# Reading an antibody interface with a MoaD/ThiS family protein

The target is a MoaD/ThiS family protein from Bacillales: MVIKVFATFRQIVKGKQVSVEFKDGQTIGQLLQSLIEQFPAFQNELFDEENQLHQHVHVFINGKNIIHGQGLDTILSETDEVALIPPVGGG

The starting antibody Fv, with heavy (HC) and light (LC) chains each numbered sequentially: VH: QVQLVQSGAEVKKPGASVKVSCKASGYTFGDDQIHWVRQAPGQGLEWMGWILPEFGMTNYAQKVQGRVTMTADTSTSTAYMDLRSLRSDDTAVYYCARDKFLISLDVWGQGTTVTVSS VL: DIVMTQTPLSLSVTPGQPASISCKSSQSLVSPNGYTYLYWYLQKPGQPPQLLIYEVSNRFSGVPDRFSGSGSGTDFTLKISRVEAEDVGIYYCMQDKLDTATFGQGTKVEIK

Predicted structure:
Amino acid sequence: MVIKVFATFRQIVKGKQVSVEFKDGQTIGQLLQSLIEQFPAFQNELFDEENQLHQHVHVFINGKNIIHGQGLDTILSETDEVALIPPVGGG
Amino acid sequence: QVQLVQSGAEVKKPGASVKVSCKASGYTFGDDQIHWVRQAPGQGLEWMGWILPEFGMTNYAQKVQGRVTMTADTSTSTAYMDLRSLRSDDTAVYYCARDKFLISLDVWGQGTTVTVSS
Amino acid sequence: DIVMTQTPLSLSVTPGQPASISCKSSQSLVSPNGYTYLYWYLQKPGQPPQLLIYEVSNRFSGVPDRFSGSGSGTDFTLKISRVEAEDVGIYYCMQDKLDTATFGQGTKVEIK
Repeated sequence: MVIKVFATFRQIVKGKQVSVEFKDGQTIGQLLQSLIEQFPAFQNELFDEENQLHQHVHVFINGKNIIHGQGLDTILSETDEVALIPPVGGG
Repeated sequence: QVQLVQSGAEVKKPGASVKVSCKASGYTFGDDQIHWVRQAPGQGLEWMGWILPEFGMTNYAQKVQGRVTMTADTSTSTAYMDLRSLRSDDTAVYYCARDKFLISLDVWGQGTTVTVSS
Repeated sequence: DIVMTQTPLSLSVTPGQPASISCKSSQSLVSPNGYTYLYWYLQKPGQPPQLLIYEVSNRFSGVPDRFSGSGSGTDFTLKISRVEAEDVGIYYCMQDKLDTATFGQGTKVEIK
């Protein structure tokens, strides 16, 4: 599964995307845990100390923010497009 | 089919500002970055920055940081580049371009000539 | 910033002959995921730039097969197997690995 990343997240992955192991039927929450295993810096960039997604961190599946649907429990298929957008700063 | 159409030529004096528009059509504006690239007469291409229109997220080239503001209006599918405190060396053709994920700047506007003369 | 250096800066070619343009980056353009953020553009006289090659070697839609890109890491080459009159213009390499983009200085290709 390819995850599209923006802004400060690009500095973590040293590029604009990252490939993460994925099994069809996994949730976005499970995908993000696999991302954190590959890039530990994402733990604190995505999640607070209570393992909740940080305010103003955006996770998109096919252009739709997960907060408006099933959240981290949203089930993914192999053809889904995932994007991670950090908080907007100083634009 | 995909097009970026820019505003017309501008003539400015040093110290003034210019705002160039870039209207998109033929695709869903918002989730592809729009880049601004300028070219001084007889010179090469100089990247100025990008905007991600849906979020207003921007990144500016160091050389223009503090003098440039990039904005977008998703309701009109239009990106804007505002360059302030103009100098004679800001005389250039200013291009907008769409960044298609993993392909790069695949569609360019026609260019906007900005002339700064004292 | 990643500096992009093109050689030569000017090239005069007899029609039908090959041309080769080198582009070197100050840092590797390869991500850990294997993607290489290197692109080639052509600016014909009086026109905006147009995309020729993306990710080192992929021809963009409508680009003739006489154009080819190659290279790895920090060293890249654009080749035109048989230069035609319509290929006249300025060629730029570009990188956009992270949040910024930088262009090479450009290589002017002319027919002699």

Every structure and binding outcome here comes from prediction, and none is measured.

## The light chain against target R10 and K16

Is LC D99N a gain-of-affinity replacement?

Result: No, it reduces predicted affinity. In CDR-L3, the aspartate rests against target A7 and forms a salt bridge with target R10. Asparagine has a similar shape without the charge, which may matter in this setting, but the candidate cannot be placed reliably on the target.

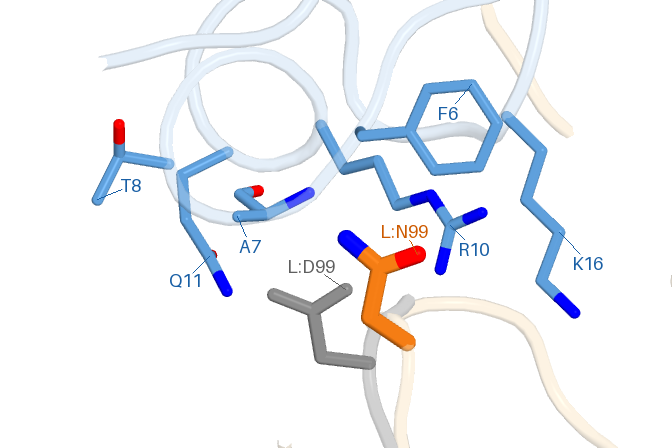
LC D99N overlaid on the starting pose near target A7 and R10, with the old side chain gray, the new one orange and target residues blue. Only one of the repeated predictions is pictured each time, with dashes for its possible hydrogen bonds; some don't hold up in repeat predictions, and the text doesn't count them.

Can you tell me whether LC P32W with LC K97D improves affinity?

Result: No, predicted affinity drops. The CDR-L1 proline lies against target K14, while the CDR-L3 lysine only grazes target K14, G15 and K16. With bulk added, a charge reversed and the new pose uncertain, we cannot blame either replacement alone.

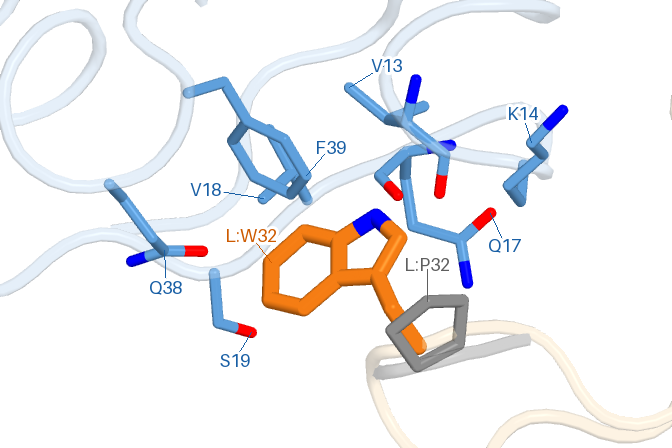
LC P32W overlaid on the starting pose near target V13, K14 and F39.

LC Y37P: good idea or bad idea for binding?

Result: Bad idea; modelled binding drops. This CDR-L1 tyrosine covers target G15 and K16, and hydrogen-bonds to target Q17 and the K16 backbone. Proline lacks that reach and could distort the local backbone, though there is no dependable pose to check.

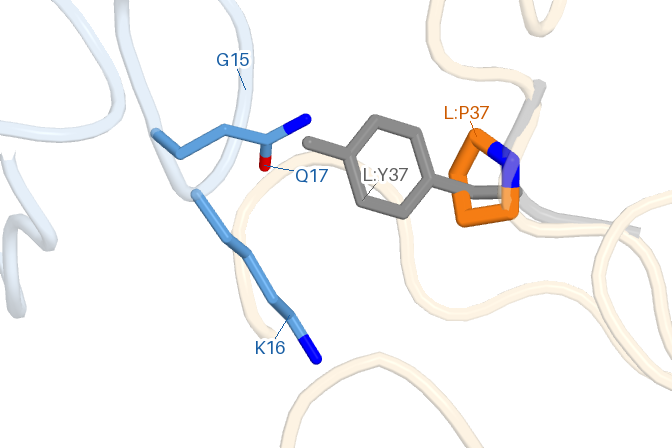
LC Y37P overlaid on the starting pose beside target G15, K16 and Q17.

Should we consider LC D96T with LC D99V a downgrade from the current lead?

Result: Yes, a large predicted downgrade. These CDR-L3 aspartates form salt bridges with target K16 and R10, respectively. The new contacts are uncertain, but removing both acids plausibly leaves this basic patch poorly matched. The starting design remains the current lead.

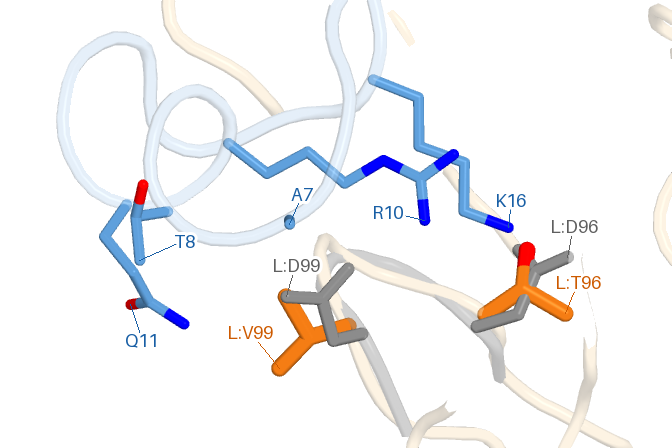
LC D96T and LC D99V overlaid on the starting pose near target R10 and K16.

## Around target F6 and the V2 and Q17 strands

Is HC Q33E with LC Y35F a gain-of-affinity pair?

Result: Yes, predicted affinity improves, and this candidate becomes the current lead. In CDR-H1, glutamate turns a hydrogen bond with target R10 into a salt bridge and also meets target F6. In CDR-L1, phenylalanine keeps the contact with target Q17 and adds the nonpolar target V2. Either change could supply the gain.

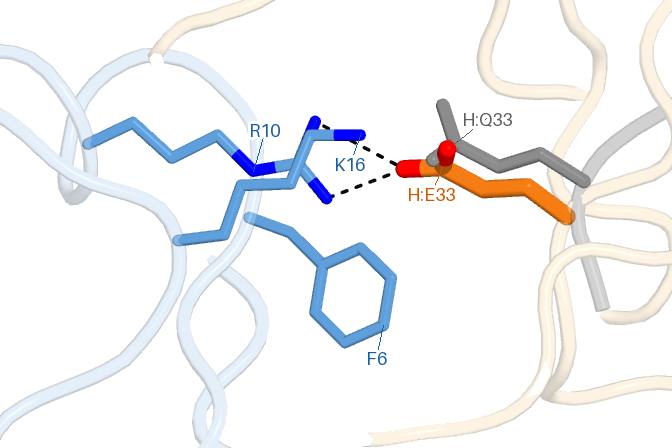
HC Q33E with target F6, R10 and K16.

Would you say HC F101L improves affinity?

Result: No, predicted affinity is steady, so the phenylalanine stays. Its ring in CDR-H3 lies against target V2 and K4, whereas leucine meets target K4 and Q17. Elsewhere, HC D31 gains a backbone hydrogen bond to target K4, while HC M57 loses target V88 and LC F35 loses target Q17. The exchanges appear to balance.

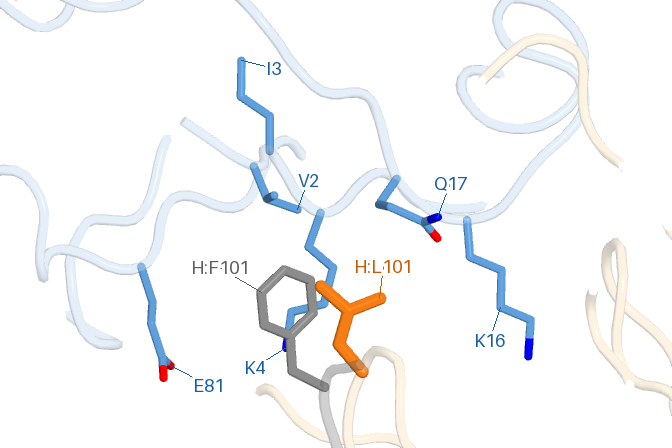
HC F101L with target V2, K4 and Q17.

What about LC P32L: good idea or bad?

Result: Neither, really. Modelled binding holds steady, and the proline is kept. Leucine retains target K14, reaches target V13 and F39, and makes a backbone hydrogen bond with that valine. Other contacts come and go, including a lost backbone bond from LC D96 to target K16. A busier local interface need not be a better one.

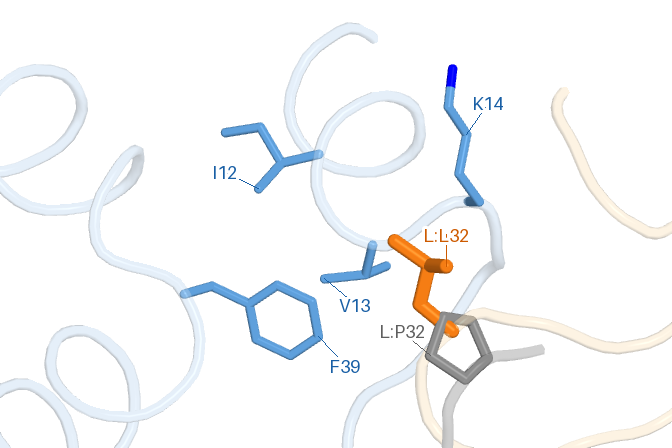
LC P32L with target V13, K14 and F39.

Does LC Y37L count as a downgrade from the current lead?

Result: Yes, a predicted downgrade. Tyrosine lies along target G15 to Q17, hydrogen-bonding to target K16 and Q17, which leucine only brushes. The shorter side chain has no hydroxyl, and gains elsewhere, including a salt bridge from HC E33 to target K16, apparently fail to compensate.

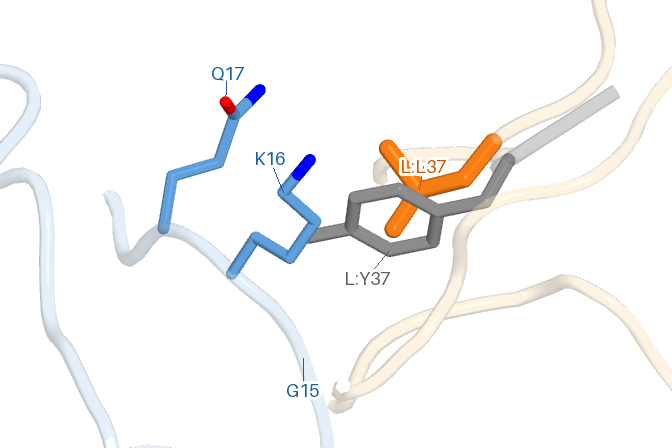
LC Y37L with target G15, K16 and Q17.

Is LC N33Y a gain-of-affinity replacement?

Result: No, it lowers computed affinity. The CDR-L1 asparagine touches target V18. Tyrosine keeps that contact, leans on target Q17 and hydrogen-bonds to its backbone, so the contacts do not explain the loss.

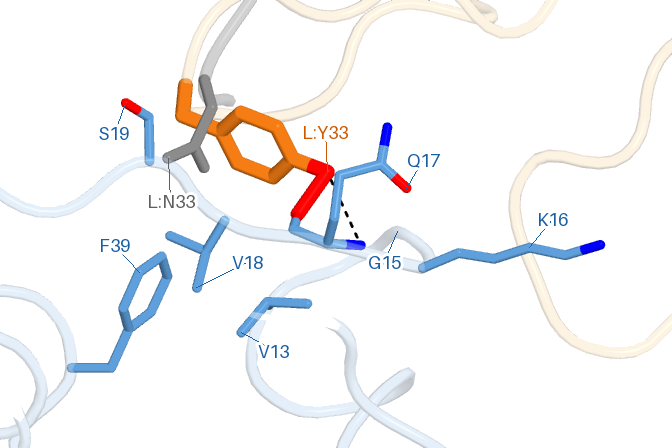
LC N33Y with target Q17, V18 and S19.

## Target A7 and the hydrophobic face at F60 and I85

Could you tell me whether HC D31Y with HC L52Y improves affinity?

Result: No, predicted affinity drops. The CDR-H1 aspartate hardly reaches the target, while its replacement touches target G63 and bonds to its backbone. In CDR-H2, tyrosine meets target F6 and I85 just as leucine does. HC M57, however, loses target A7 and P86, so the added bulk may unsettle neighbouring packing.

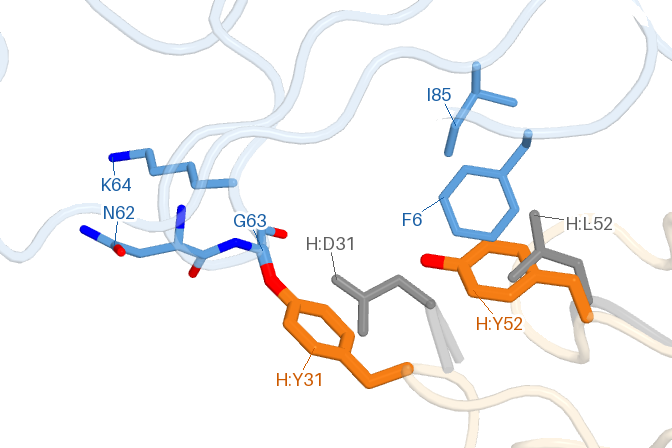
HC D31Y and HC L52Y with target F6, G63 and I85.

LC D99N, now on the current lead: good idea or bad idea?

Result: Good idea; predicted affinity rises, and the replacement is carried forward. The salt bridge to target R10 becomes a hydrogen bond, and asparagine also contacts target A7 and bonds to its backbone. LC L98 settles against target R10.

Why does the same replacement fare worse in the starting design? The backgrounds differ only by HC Q33E and LC Y35F. A reasonable inference is that HC E33 now answers the arginine's charge, freeing this position for a neutral amide.

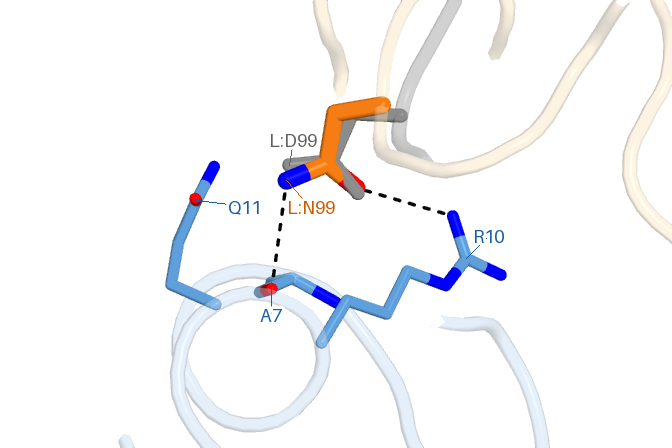
LC D99N with target A7, R10 and Q11.

Should HC D31I be considered a downgrade?

Result: No, a predicted upgrade, and it joins the current lead. Aspartate only skims target K4, whereas isoleucine sits against target F60, and HC L52 gains contact with target I85. A branched hydrocarbon probably suits this nonpolar face better than a poorly engaged charge.

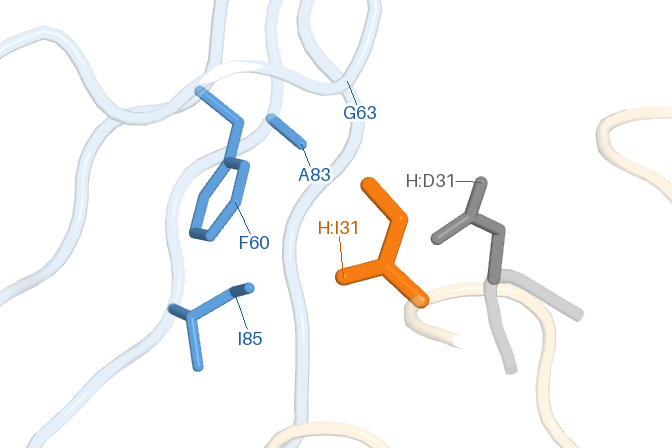
HC D31I with target F60, A83 and I85.

## CDR-H3 and the surrounding loops

Is HC K100S with LC Y37T a gain-of-affinity pair?

Result: Yes, computed affinity improves, and both are kept. The CDR-H3 lysine has no consistent target partner, while the serine's backbone hydrogen-bonds to target K4. Threonine gives up the tyrosine's hold on target G15 to Q17, but HC S104 now bonds to target K16, HC F101 trades target V2 for V82, and LC F35 reaches target V18. Smaller side chains may let CDR-H3 settle differently, offsetting the missing tyrosine, though neither replacement is tested alone.

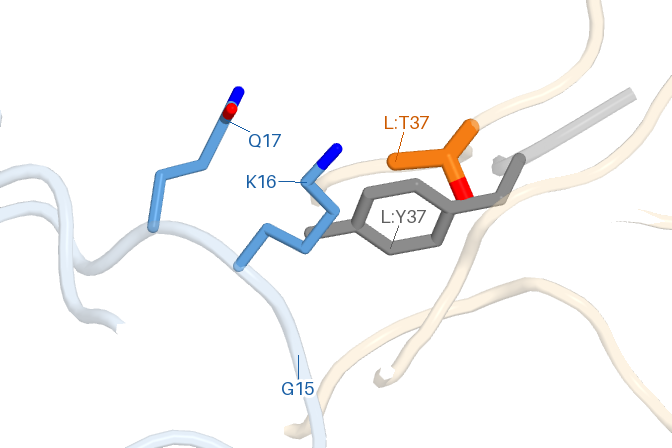
LC Y37T with target G15, K16 and Q17.

Can anyone tell me whether HC M57K with LC N33L improves affinity?

Result: No, expected affinity falls. The CDR-H2 methionine spans target A7 and V88, and lysine keeps only the latter. In CDR-L1, leucine retains target V18 and adds target F39. A charge beside nonpolar residues could be costly, but so could losing the asparagine, as LC N33Y suggests.

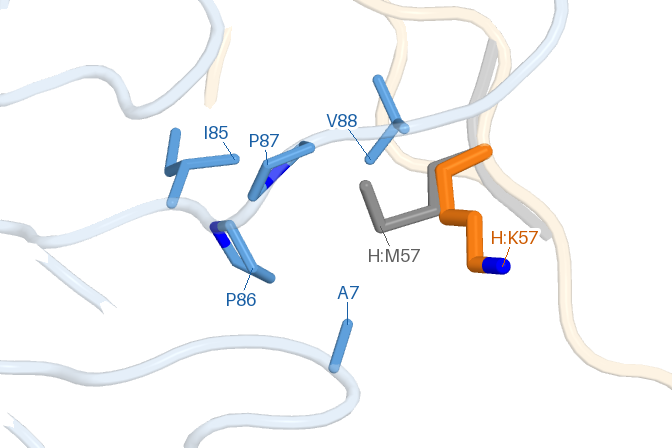
HC M57K with target A7, P86 and V88.

HC F101V with LC N99Q: good idea or bad idea for binding?

Result: Bad idea; modelled binding drops sharply. Valine still touches target K4 and E81, but loses target V82 and the backbone bond to target K4. The longer glutamine holds target A7 yet loses the hydrogen bond to target R10. The bond from HC S104 to target K16 also disappears. Both sites seem to fit less well, and we cannot divide the cost between them.

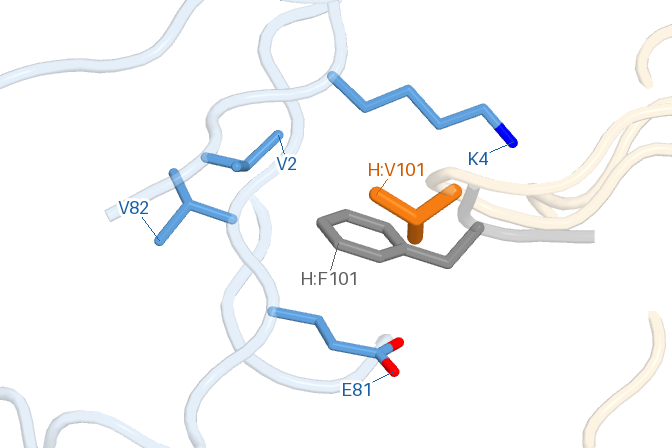
HC F101V with target K4, E81 and V82.

## Target K4, K16 and the neighbouring helix

Would you call HC D99L a downgrade from the current lead?

Result: Yes, a large predicted downgrade. This CDR-H3 aspartate forms salt bridges with target K4 and K16, which leucine scarcely contacts. The hydrogen bonds from HC S100 and HC S104 to those lysines vanish too. Because the replacement stands alone, it strongly suggests that the acid organises this polar network.

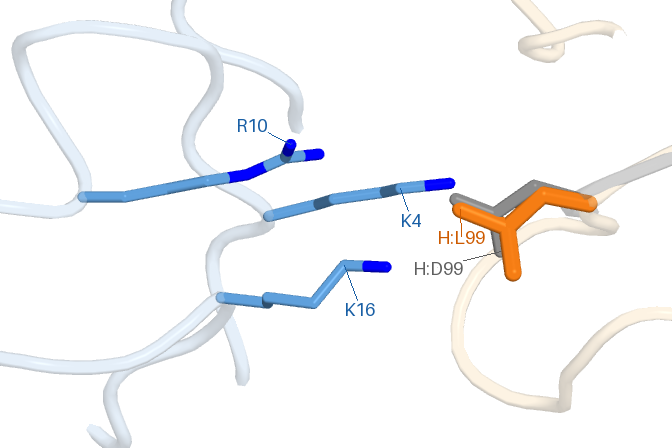
HC D99L with target K4, R10 and K16.

Is LC D96G with LC N99W a gain-of-affinity pair?

Result: No, it greatly reduces predicted affinity. Glycine offers target K16 a backbone hydrogen bond in place of packing and a salt bridge. Tryptophan lies against target A7 and Q11 without the asparagine's bonds to target A7 and R10. HC D99 also loses its bridge to target K16, so the pair appears to strip the basic patch of polar partners.

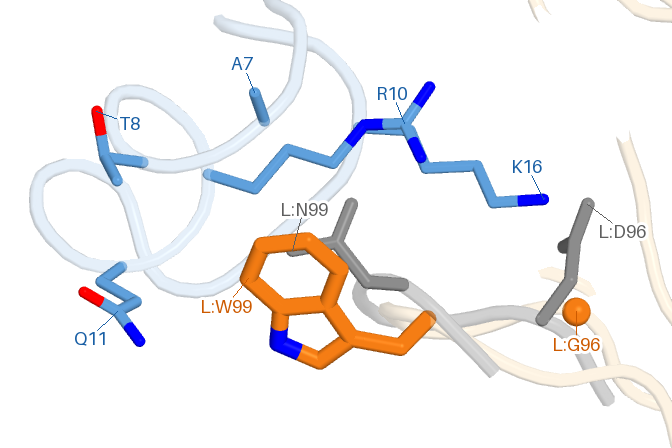
LC D96G and LC N99W with target A7, R10, Q11 and K16.

Can you tell me whether LC K97L with LC L98V improves affinity?

Result: No, predicted affinity is steady, and neither is kept. In CDR-L3, the new leucine loses the lysine's backbone bond with target K16, while valine retains target R10 but releases target K14. HC W50 picks up target A7. The lost contacts may be minor, or offset by that gain.

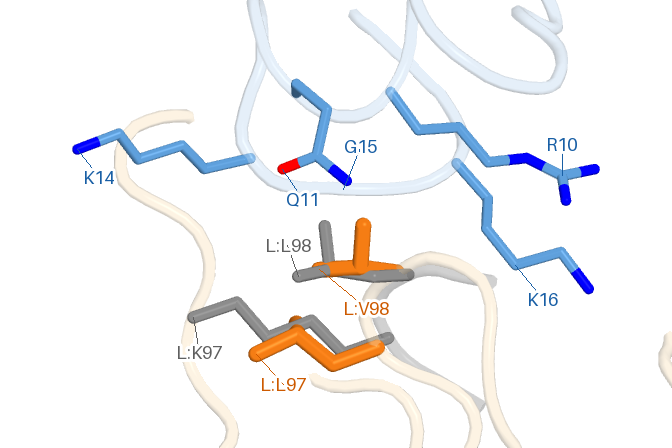
LC K97L and LC L98V with target R10, K14 and K16.

## The whole interface

The best design carries HC D31I, Q33E and K100S together with LC Y35F, Y37T and D99N, and is predicted to bind far better than the start.

Its sequence: VH: QVQLVQSGAEVKKPGASVKVSCKASGYTFGIDEIHWVRQAPGQGLEWMGWILPEFGMTNYAQKVQGRVTMTADTSTSTAYMDLRSLRSDDTAVYYCARDSFLISLDVWGQGTTVTVSS VL: DIVMTQTPLSLSVTPGQPASISCKSSQSLVSPNGFTTLYWYLQKPGQPPQLLIYEVSNRFSGVPDRFSGSGSGTDFTLKISRVEAEDVGIYYCMQDKLNTATFGQGTKVEIK

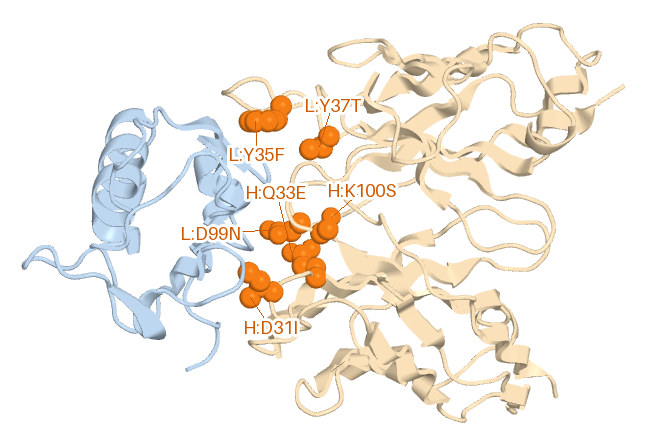
The final complex, with the target pale blue, the binder pale orange and side chains that differ from the start as orange spheres.

So what does this target want? The predictions favor acids facing its basic residues: HC D99 between target K4 and K16, HC E33 at target R10, and LC D96 at target K16. The evidence is cleanest for HC D99. With HC E33 present, they prefer asparagine at LC 99, bonding to target A7 and R10.

On the hydrophobic face, they favor isoleucine at HC 31 against target F60 and I85, alongside nonpolar packing from HC L52, F55 and M57. Along the strands, HC F101 and LC F35 supply aromatic contacts. Small polar residues at HC 100 and LC 37 are favored as a pair, with the CDR-H3 backbone bonding to target K4.

The predictions discourage removing the acids that face the target lysines, putting leucine or proline alone at LC 37, and placing tyrosine at LC 33 or at HC 31 and HC 52 together. They do not reliably reward extra contacts, and a replacement's value can depend on the residues already around it.